# Redesigning a minibinder against a DUF1956 protein

The starting design is a 68-residue minibinder with two helices, and its target is a DUF1956 domain-containing protein from Phyllobacteriaceae. All structures and binding effects described here are computed, not measured in a laboratory.

Target sequence: MALETMANFVMSRPEMLSIVQFILREMAHPTSTLDRIYTGVVEPVHRHLCQLWETATGEPAEEDTTRITVFTLIGQVPYFRIGREVVMRRMNWQAIGPRESALTTAAVINNLDAMLRQRASDCP

Starting binder: MSDDDRDRHRRRLRIELALGYFQILAPFIEALLPELPPDPDGAAPRALLERELPVMRRPIRRLARMAR

Backbone model:
């Protein structure tokens, strides 16, 4: 539900195109804007998610593999906006609306659940 | 850790992931708005983003309460 709402906003809303283009520009040519947003929001949010990962799995929050894993969780949804033209062609989708974002969200949730189940099996 | 505890952590993580997306997007939208050109009459990206920012903040507040 919450993740579905976020995914639909990112993947489907036409005004997000301007935001995605801005983000990509900042990544390619960083300015003080990126520095401010990274320090003020991106780093604390990513660090918080890593702590939640540790609570759920026992894996240390600051390990490289944990930090990378959390980046992959964050990246799964934005890919469908950035790569929208490839996704639409490969899937034969005419648009990315609520149906398409729900299918994507279900896959992302399934991936997260599988990752957590794998770690629960390895941790007695 | 019980199955109930693991389920609670999984649900919490899904909520916090969604919250994290909105928390990250909001400052990028705020930084972009002054860079957009003035909108002509009719629908345009600037006006749409200005309308969406407050709406997006409501889910952030709700999700933050749920995560506590």
């Amino acid at each position: 539900m919450a993740l579905e709402t976020m995914a639909n906003f990112v993947m489907s809303r036409p005004e997000m195109l301007s935001i995605v283009q801005f983000i990509l520009r900042e990544m390619a040519h960083p300015t003080s804007t990126l520095d401010r947003i990274y320090t003020g929001v991106v780093e604390p949010v990513h660090r918080h998610l890593c702590q939640l990962w540790e609570t759920a799995t026992g894996e240390p929050a600051e390990e490289d593999t944990t930090r990378i894993t959390v980046f992959t969780l964050i990246g799964q949804v934005p890919y469908f906006r950035i790569g929208r033209e490839v996704v639409m062609r490969r899937m034969n989708w005419q648009a990315i609306g609520p149906r398409e974002s729900a299918l994507t969200t279900a896959a992302v949730i399934n991936n997260l659940d599988a990752m957590l189940r794998q770690r629960a099996s390895d941790c007695p | 850790m019980s199955d109930d505890d693991r389920d609670r952590h999984r649900r919490r993580l899904r909520i916090e992931l969604a919250l994290g997306y909105f928390q990250i997007l909001a400052p990028f939208i705020e930084a972009l708005l002054p860079e957009l050109p003035p909108d002509p009459d009719g629908a345009a990206p600037r006006a749409l983003l200005e309308r969406e920012l407050p709406v997006m903040r409501r889910p952030i507040r709700r999700l933050a309460r749920m995560a506590r």

The binder's first helix lies along a largely hydrophobic, helical surface. Binder Leu13, Leu17, Tyr21, Ile24 and Phe28 meet nonpolar side chains, while binder Arg14 and Glu35 form salt bridges with target Asp113 and Arg25. The second helix touches the region from target Phe9 to Ile19.

Each mutant is compared with the reference, the best design so far, and replaces it only if predicted to bind better.

## Ala31→Ile/Glu35→Asp

The short version for this pair: worse predicted binding. In the first helix, binder Ile31 keeps alanine's contact with target Phe22 and also reaches Ile37. Binder Asp35 loses the salt bridge to target Arg25, plausibly because aspartate is one carbon shorter than glutamate.

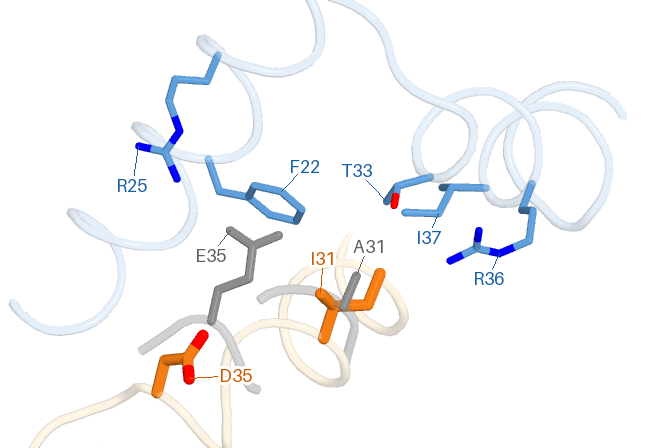
Ala31→Ile/Glu35→Asp near target Phe22, Arg25 and Ile37, with old side chains gray, new ones orange and target residues blue. The close-ups each come from a single predicted structure, whose polar contacts are dashed; only those that persist from model to model count as bonds in the text.

## Glu16→His/Ala18→Trp

This mutant is predicted to bind far less strongly than the reference. It has no reliable placement, so only the old contacts offer clues. Binder Glu16 hydrogen-bonds to target His48, and binder Ala18 sits against target Ala2 and Leu3, where tryptophan may be too bulky.

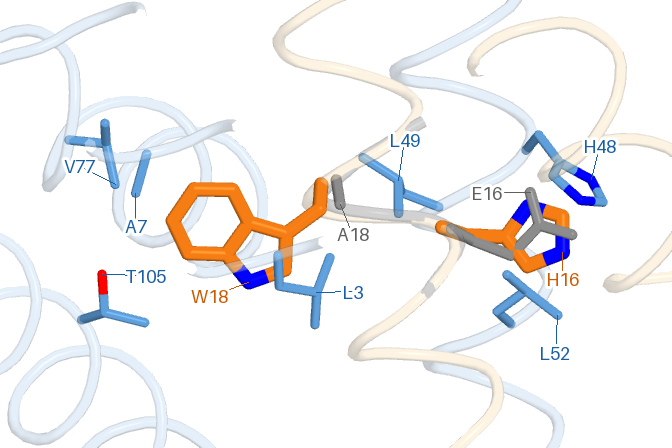
Glu16→His/Ala18→Trp with target Leu3, His48 and Leu52.

## Glu16→His/Phe22→Lys

With these changes, the modelled association deteriorates sharply, again leaving the pose uncertain. Lysine brings a charge to where binder Phe22 covers target Thr5, Met6 and Phe9. Histidine at binder position 16 is common to both setbacks, but is never tested alone.

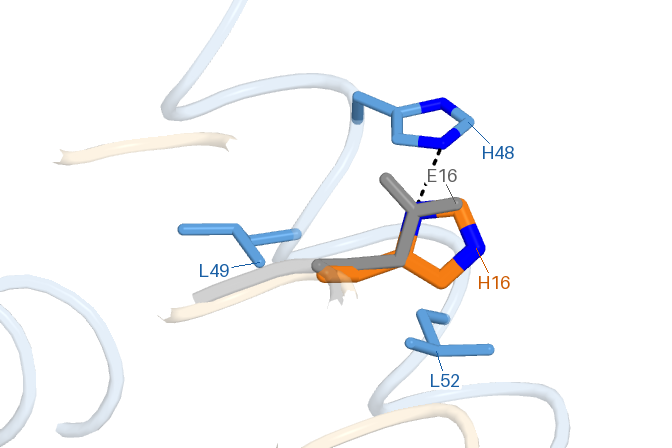
Glu16→His with target His48, Leu49 and Leu52.

## Phe22→Ala/Phe28→Trp

Following these changes, the complex is predicted to be about equally stable, and the reference stays. Binder Ala22 touches only target Met6. Binder Trp28 keeps the old ring's contacts with target Phe22, Ile23, Leu34 and Ile37 and adds Glu26. A gain at one site may offset a loss at the other, or both may be tolerated.

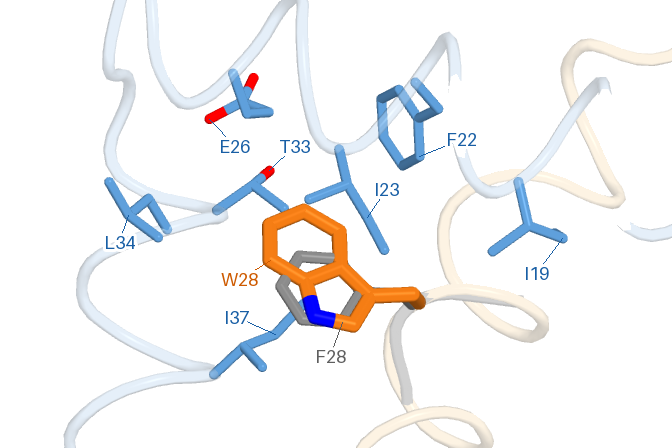
Phe28→Trp among target Phe22, Ile23, Glu26, Leu34 and Ile37.

## Phe28→Val/Glu35→Leu

This pair makes predicted binding much weaker, and no dependable pose emerges. Valine is probably too small for the hydrophobic site of binder Phe28, while leucine at binder position 35 cannot form a salt bridge with target Arg25.

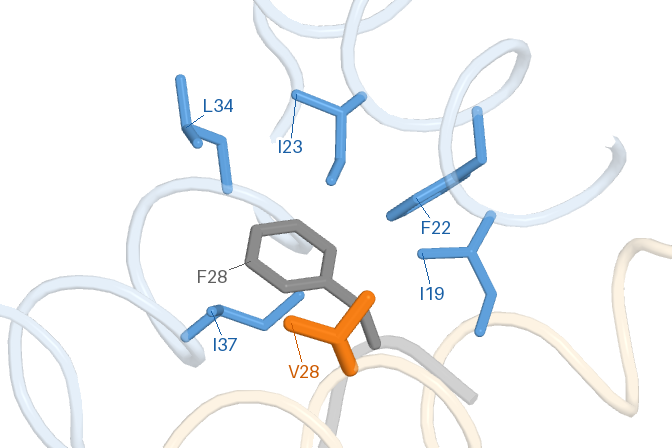
Phe28→Val with target Phe22, Ile23, Leu34 and Ile37.

## Glu35→Asn/Leu49→Asn

Here computed binding suffers greatly, and the binder's position is unresolved. Binder residue 35 loses the charge that pairs with target Arg25. In the second helix, a polar amide replaces binder Leu49, which rests against target Glu15 and Ile19. Either loss could contribute.

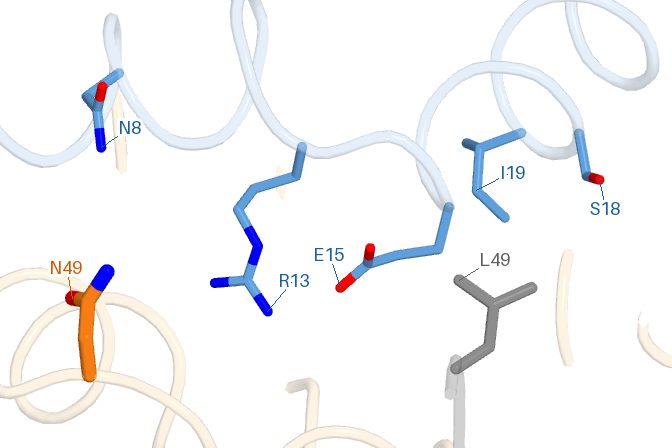
Leu49→Asn, laid onto the earlier design's pose, near target Glu15 and Ile19.

## Leu25→Gly/Glu35→Lys

In short, binding is expected to be worse. Glycine gives up binder Leu25's contacts with target Phe9 and Met16, and may loosen the first helix. Binder Lys35 touches target Thr33 instead of pairing with Arg25, whose positive charge it shares. Binder Phe28 and Ala31 also lose touch with target Phe22.

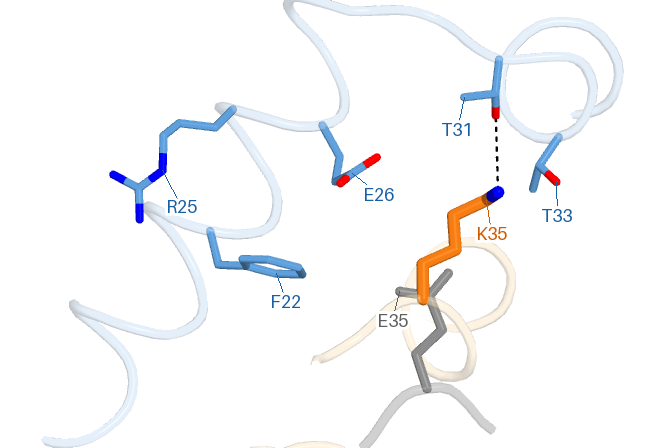
Glu35→Lys near target Phe22, Arg25 and Thr33.

## Met1→Tyr/Phe28→Ile

This mutant is expected to bind far more weakly than the reference, and cannot be placed with confidence. Binder Met1, in the terminal loop, only grazes target Thr55. Losing the well-embedded ring of binder Phe28 therefore seems the likelier cause.

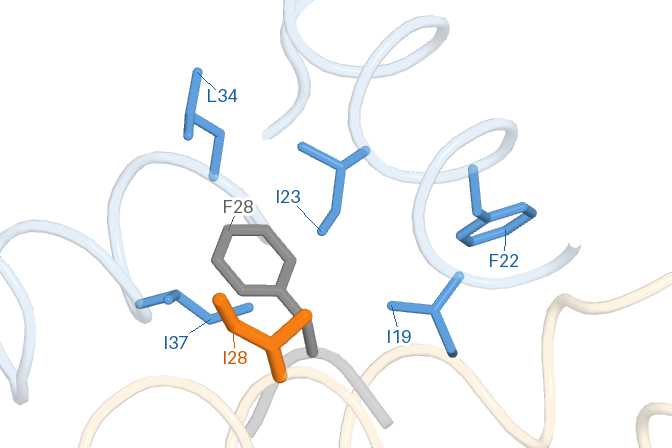
Phe28→Ile with target Phe22, Ile23, Leu34 and Ile37.

## Ile29→Tyr/Leu63→Tyr

With these tyrosines, the modelled association seems to hold, so the reference is unchanged. Binder Tyr29 keeps target Ile19 and extends to Phe9 and Met16, while binder Tyr63 settles more closely against target Ala2. Binder Leu49, however, loses target Glu15 and Ile19, so contact seems to be redistributed without net benefit.

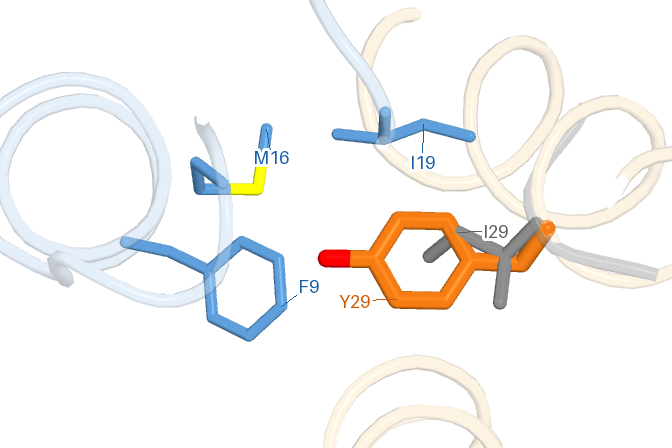
Ile29→Tyr with target Phe9, Met16 and Ile19.

## Leu17→Met/Phe28→Ile

After these changes, the predicted complex is less stable. Binder Met17 retains target Leu73 but loses Leu3 and Ile74. Binder Ile28 holds target Phe22 and Ile37 but misses Ile23 and Leu34, supporting the idea that this site needs a large ring.

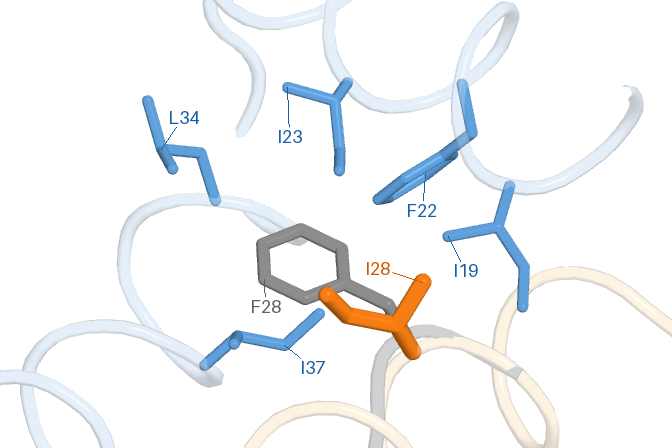
Phe28→Ile beside target Phe22, Ile23, Leu34 and Ile37.

## Ile24→Leu/Leu49→Phe

These changes weaken predicted binding. Binder Leu24 adds target Val41 to isoleucine's partners, Val42 and Val45, while binder Phe49 keeps target Ile19 and trades Glu15 for Phe22. Binder Leu17, Gln23 and Pro27 all lose contacts, suggesting that the new shapes shift the first helix.

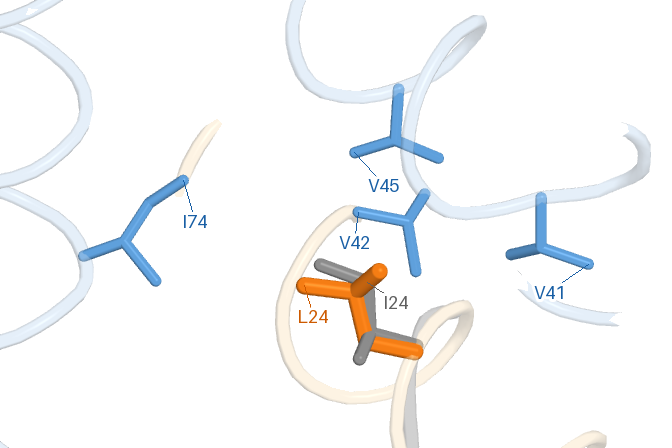
Ile24→Leu with target Val41, Val42 and Val45.

## Arg10→Gln/Ile24→Leu

For this pair, computed binding suffers badly. Binder Gln10 still touches target Leu116, and binder Leu24 keeps target Val42 and Val45 while adding Ile74. Binder Leu49 loses target Glu15, but the contacts do not explain so large a drop.

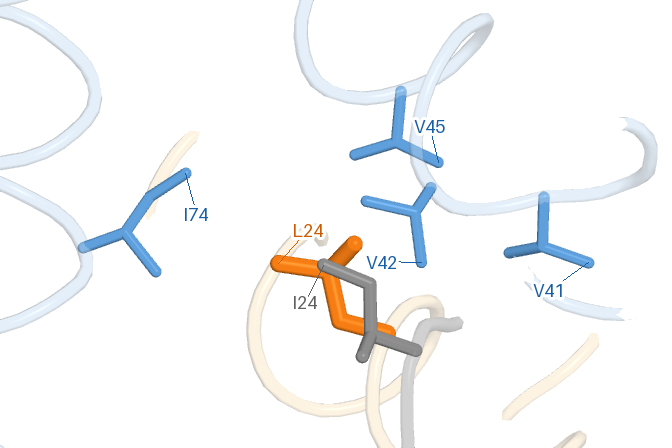
Ile24→Leu among target Val41, Val42, Val45 and Ile74.

## Leu48→Gly/Val55→Glu

The short version here: better predicted binding. Both changes lie in the second helix and are carried forward into the new reference. Binder Gly48 only brushes target Glu15, which leucine rested against, and binder residue 55 has no stable target partner before or after. Binder Arg14 gains target Leu3 and binder Leu25 loses target Met16, leaving no clear explanation for the gain.

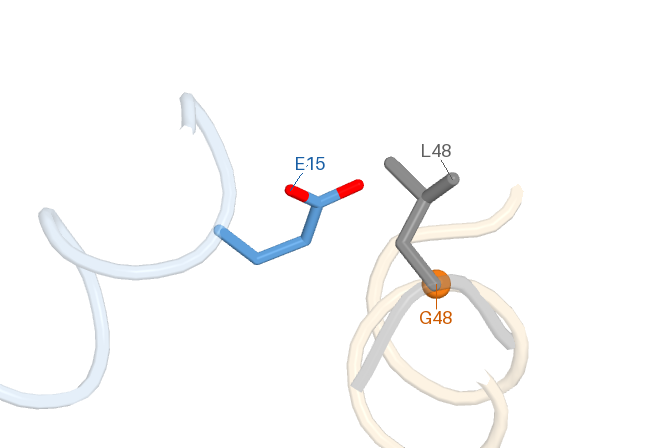
Leu48→Gly beside target Glu15.

## Arg6→Lys/Leu13→Val

This mutant is predicted to bind less strongly than the new reference. Binder Lys6 loses arginine's faint contact with target Ala120. Binder Val13 keeps target Leu116 but exchanges Leu52 for Leu112, suggesting that valine is too short to span the patch leucine covers.

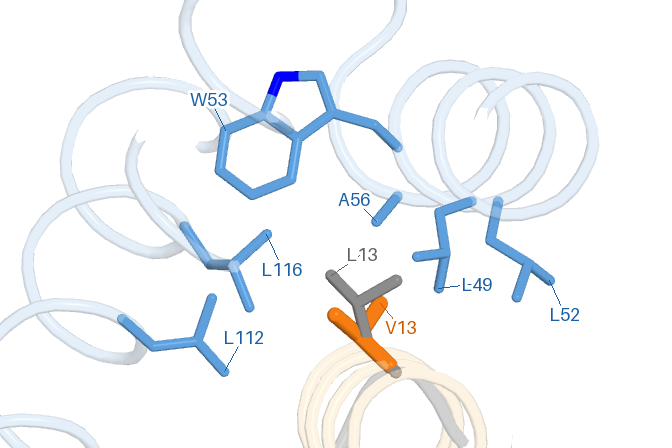
Leu13→Val with target Leu52, Leu112 and Leu116.

## Phe22→Leu/Gly48→Arg

With this pair, the modelled association deteriorates. Binder Leu22 keeps target Met6 but loses Thr5 and Phe9, while binder Arg48 lies against target Glu15 without a salt bridge. Alanine at binder position 22 lost the same contacts with no net penalty alongside Trp28, so the missing ring is not a sure explanation.

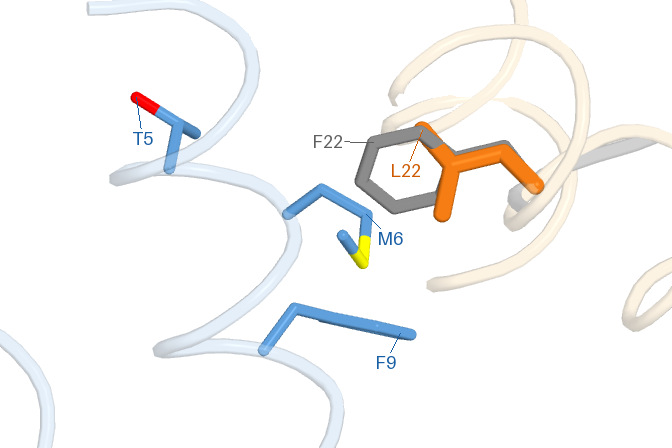
Phe22→Leu with target Thr5, Met6 and Phe9.

## Arg14→Leu/Leu32→Ile

Following these changes, the computed complex is about as stable as the reference, which stays. Binder Ile32 meets target Ser18, Ile19 and Phe22, as leucine did. Binder Leu14 touches target Leu112 and gives up Leu3 and the salt bridge to Asp113. Binder Arg10 takes over that bridge, which may cushion the loss.

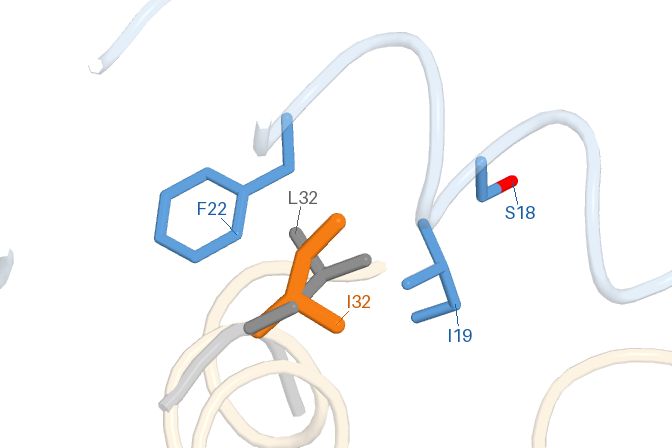
Leu32→Ile with target Ser18, Ile19 and Phe22.

## Leu32→Arg/Pro59→Asn

This pair makes predicted binding much stronger, and the mutant becomes the reference. Binder Arg32 loses target Ser18 but keeps Ile19 and Phe22, presumably through its long nonpolar stem, despite the like charge of target Arg25 nearby.

Binder Asn59 lightly touches target Thr5 and Phe9, whereas proline had no lasting contact. Removing proline restores a backbone hydrogen-bond donor and may regularize the second helix. Binder Ile29 also gains target Met16, and binder Glu55 replaces Glu52 against target Phe9. Neither change is tested alone, so the credit belongs to the pair.

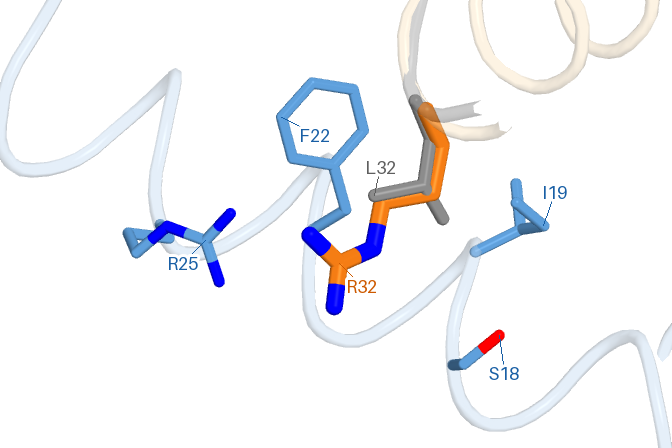
Leu32→Arg with target Ser18, Ile19, Phe22 and Arg25.

## Leu19→Ala/Leu63→Phe

Here predicted binding is essentially unaffected, and neither change is kept. Binder residue 19 has no steady partner in either form, and binder Phe63 adds target Thr5 to its contact with Ala2. The hydrogen bond from binder Glu16 to target His48 disappears, suggesting that this bond is not indispensable.

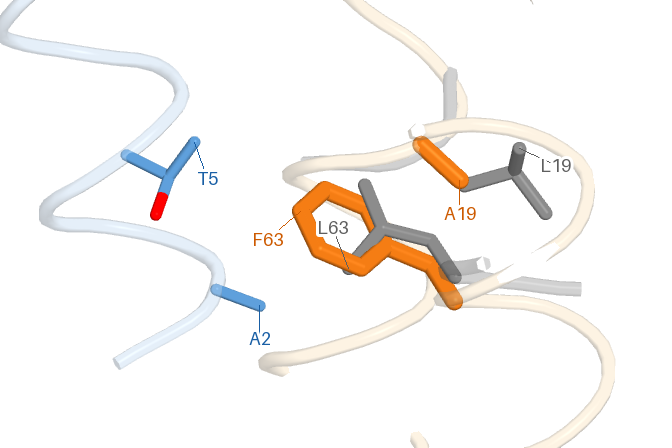
Leu19→Ala/Leu63→Phe with target Ala2 and Thr5.

## Leu13→Val/Leu49→Asn

In brief, this mutant is predicted to bind worse. Binder Val13 keeps target Leu116 and gains Leu112 but loses Leu52 and Trp53, echoing the earlier valine mutant. Binder Asn49 preserves leucine's contacts and hydrogen-bonds to the backbone of target Glu15, so the shortened residue 13 seems the more probable cause.

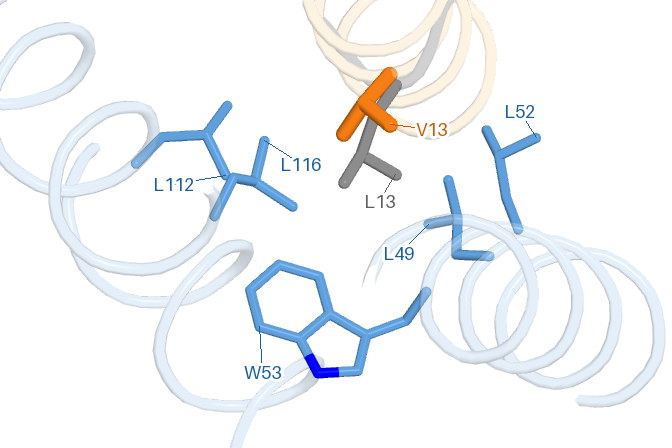
Leu13→Val with target Leu52, Trp53, Leu112 and Leu116.

## The final design

The best design carries Leu32→Arg/Leu48→Gly/Val55→Glu/Pro59→Asn. It is predicted to bind far better than the start, with a confidently modelled interface in which binder Glu55 joins Glu52 in forming salt bridges with target Arg13.

Final binder: MSDDDRDRHRRRLRIELALGYFQILAPFIEARLPELPPDPDGAAPRAGLERELPEMRRNIRRLARMAR

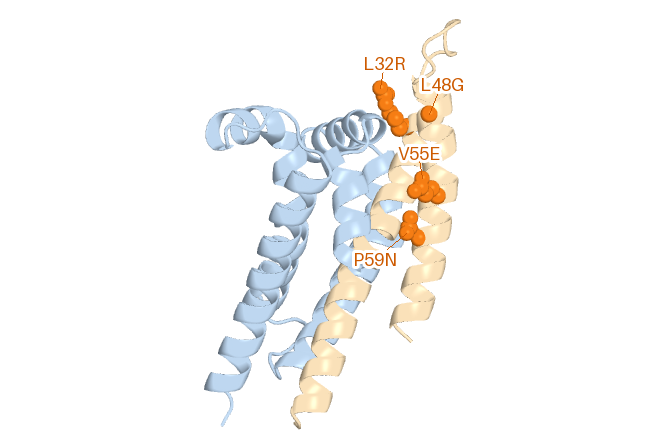
The whole final complex, with the target pale blue, the binder pale orange and side chains that differ from the start as orange spheres.

## What this target wants from a binder

Because all changes come in pairs, preferences at single positions are inferences. The predictions favor a hydrophobic face on the first helix, with leucine at binder position 13 spanning target Leu52, Trp53 and Leu116, and a large aromatic at binder position 28 against target Phe22, Ile23 and Ile37. They also support retaining binder Leu17 and Ile24. Binder Tyr21, never varied, lies among target Met6, Ile74, Val77 and Pro78 and hydrogen-bonds to the target backbone.

Among polar contacts, the predictions favor glutamate at binder position 35 for target Arg25, an arginine at binder position 10 or 14 for target Asp113, and acidic residues near target Arg13. They also favor binder Gly48 paired with Glu55, and especially binder Arg32 paired with Asn59 in place of the helical proline.

The predictions argue against valine at binder position 13, histidine at 16, leucine at 24, smaller aliphatic residues at 28 and every replacement tried at 35. Larger rings at binder positions 29 and 63 add contacts, but their mutants show no predicted net gain.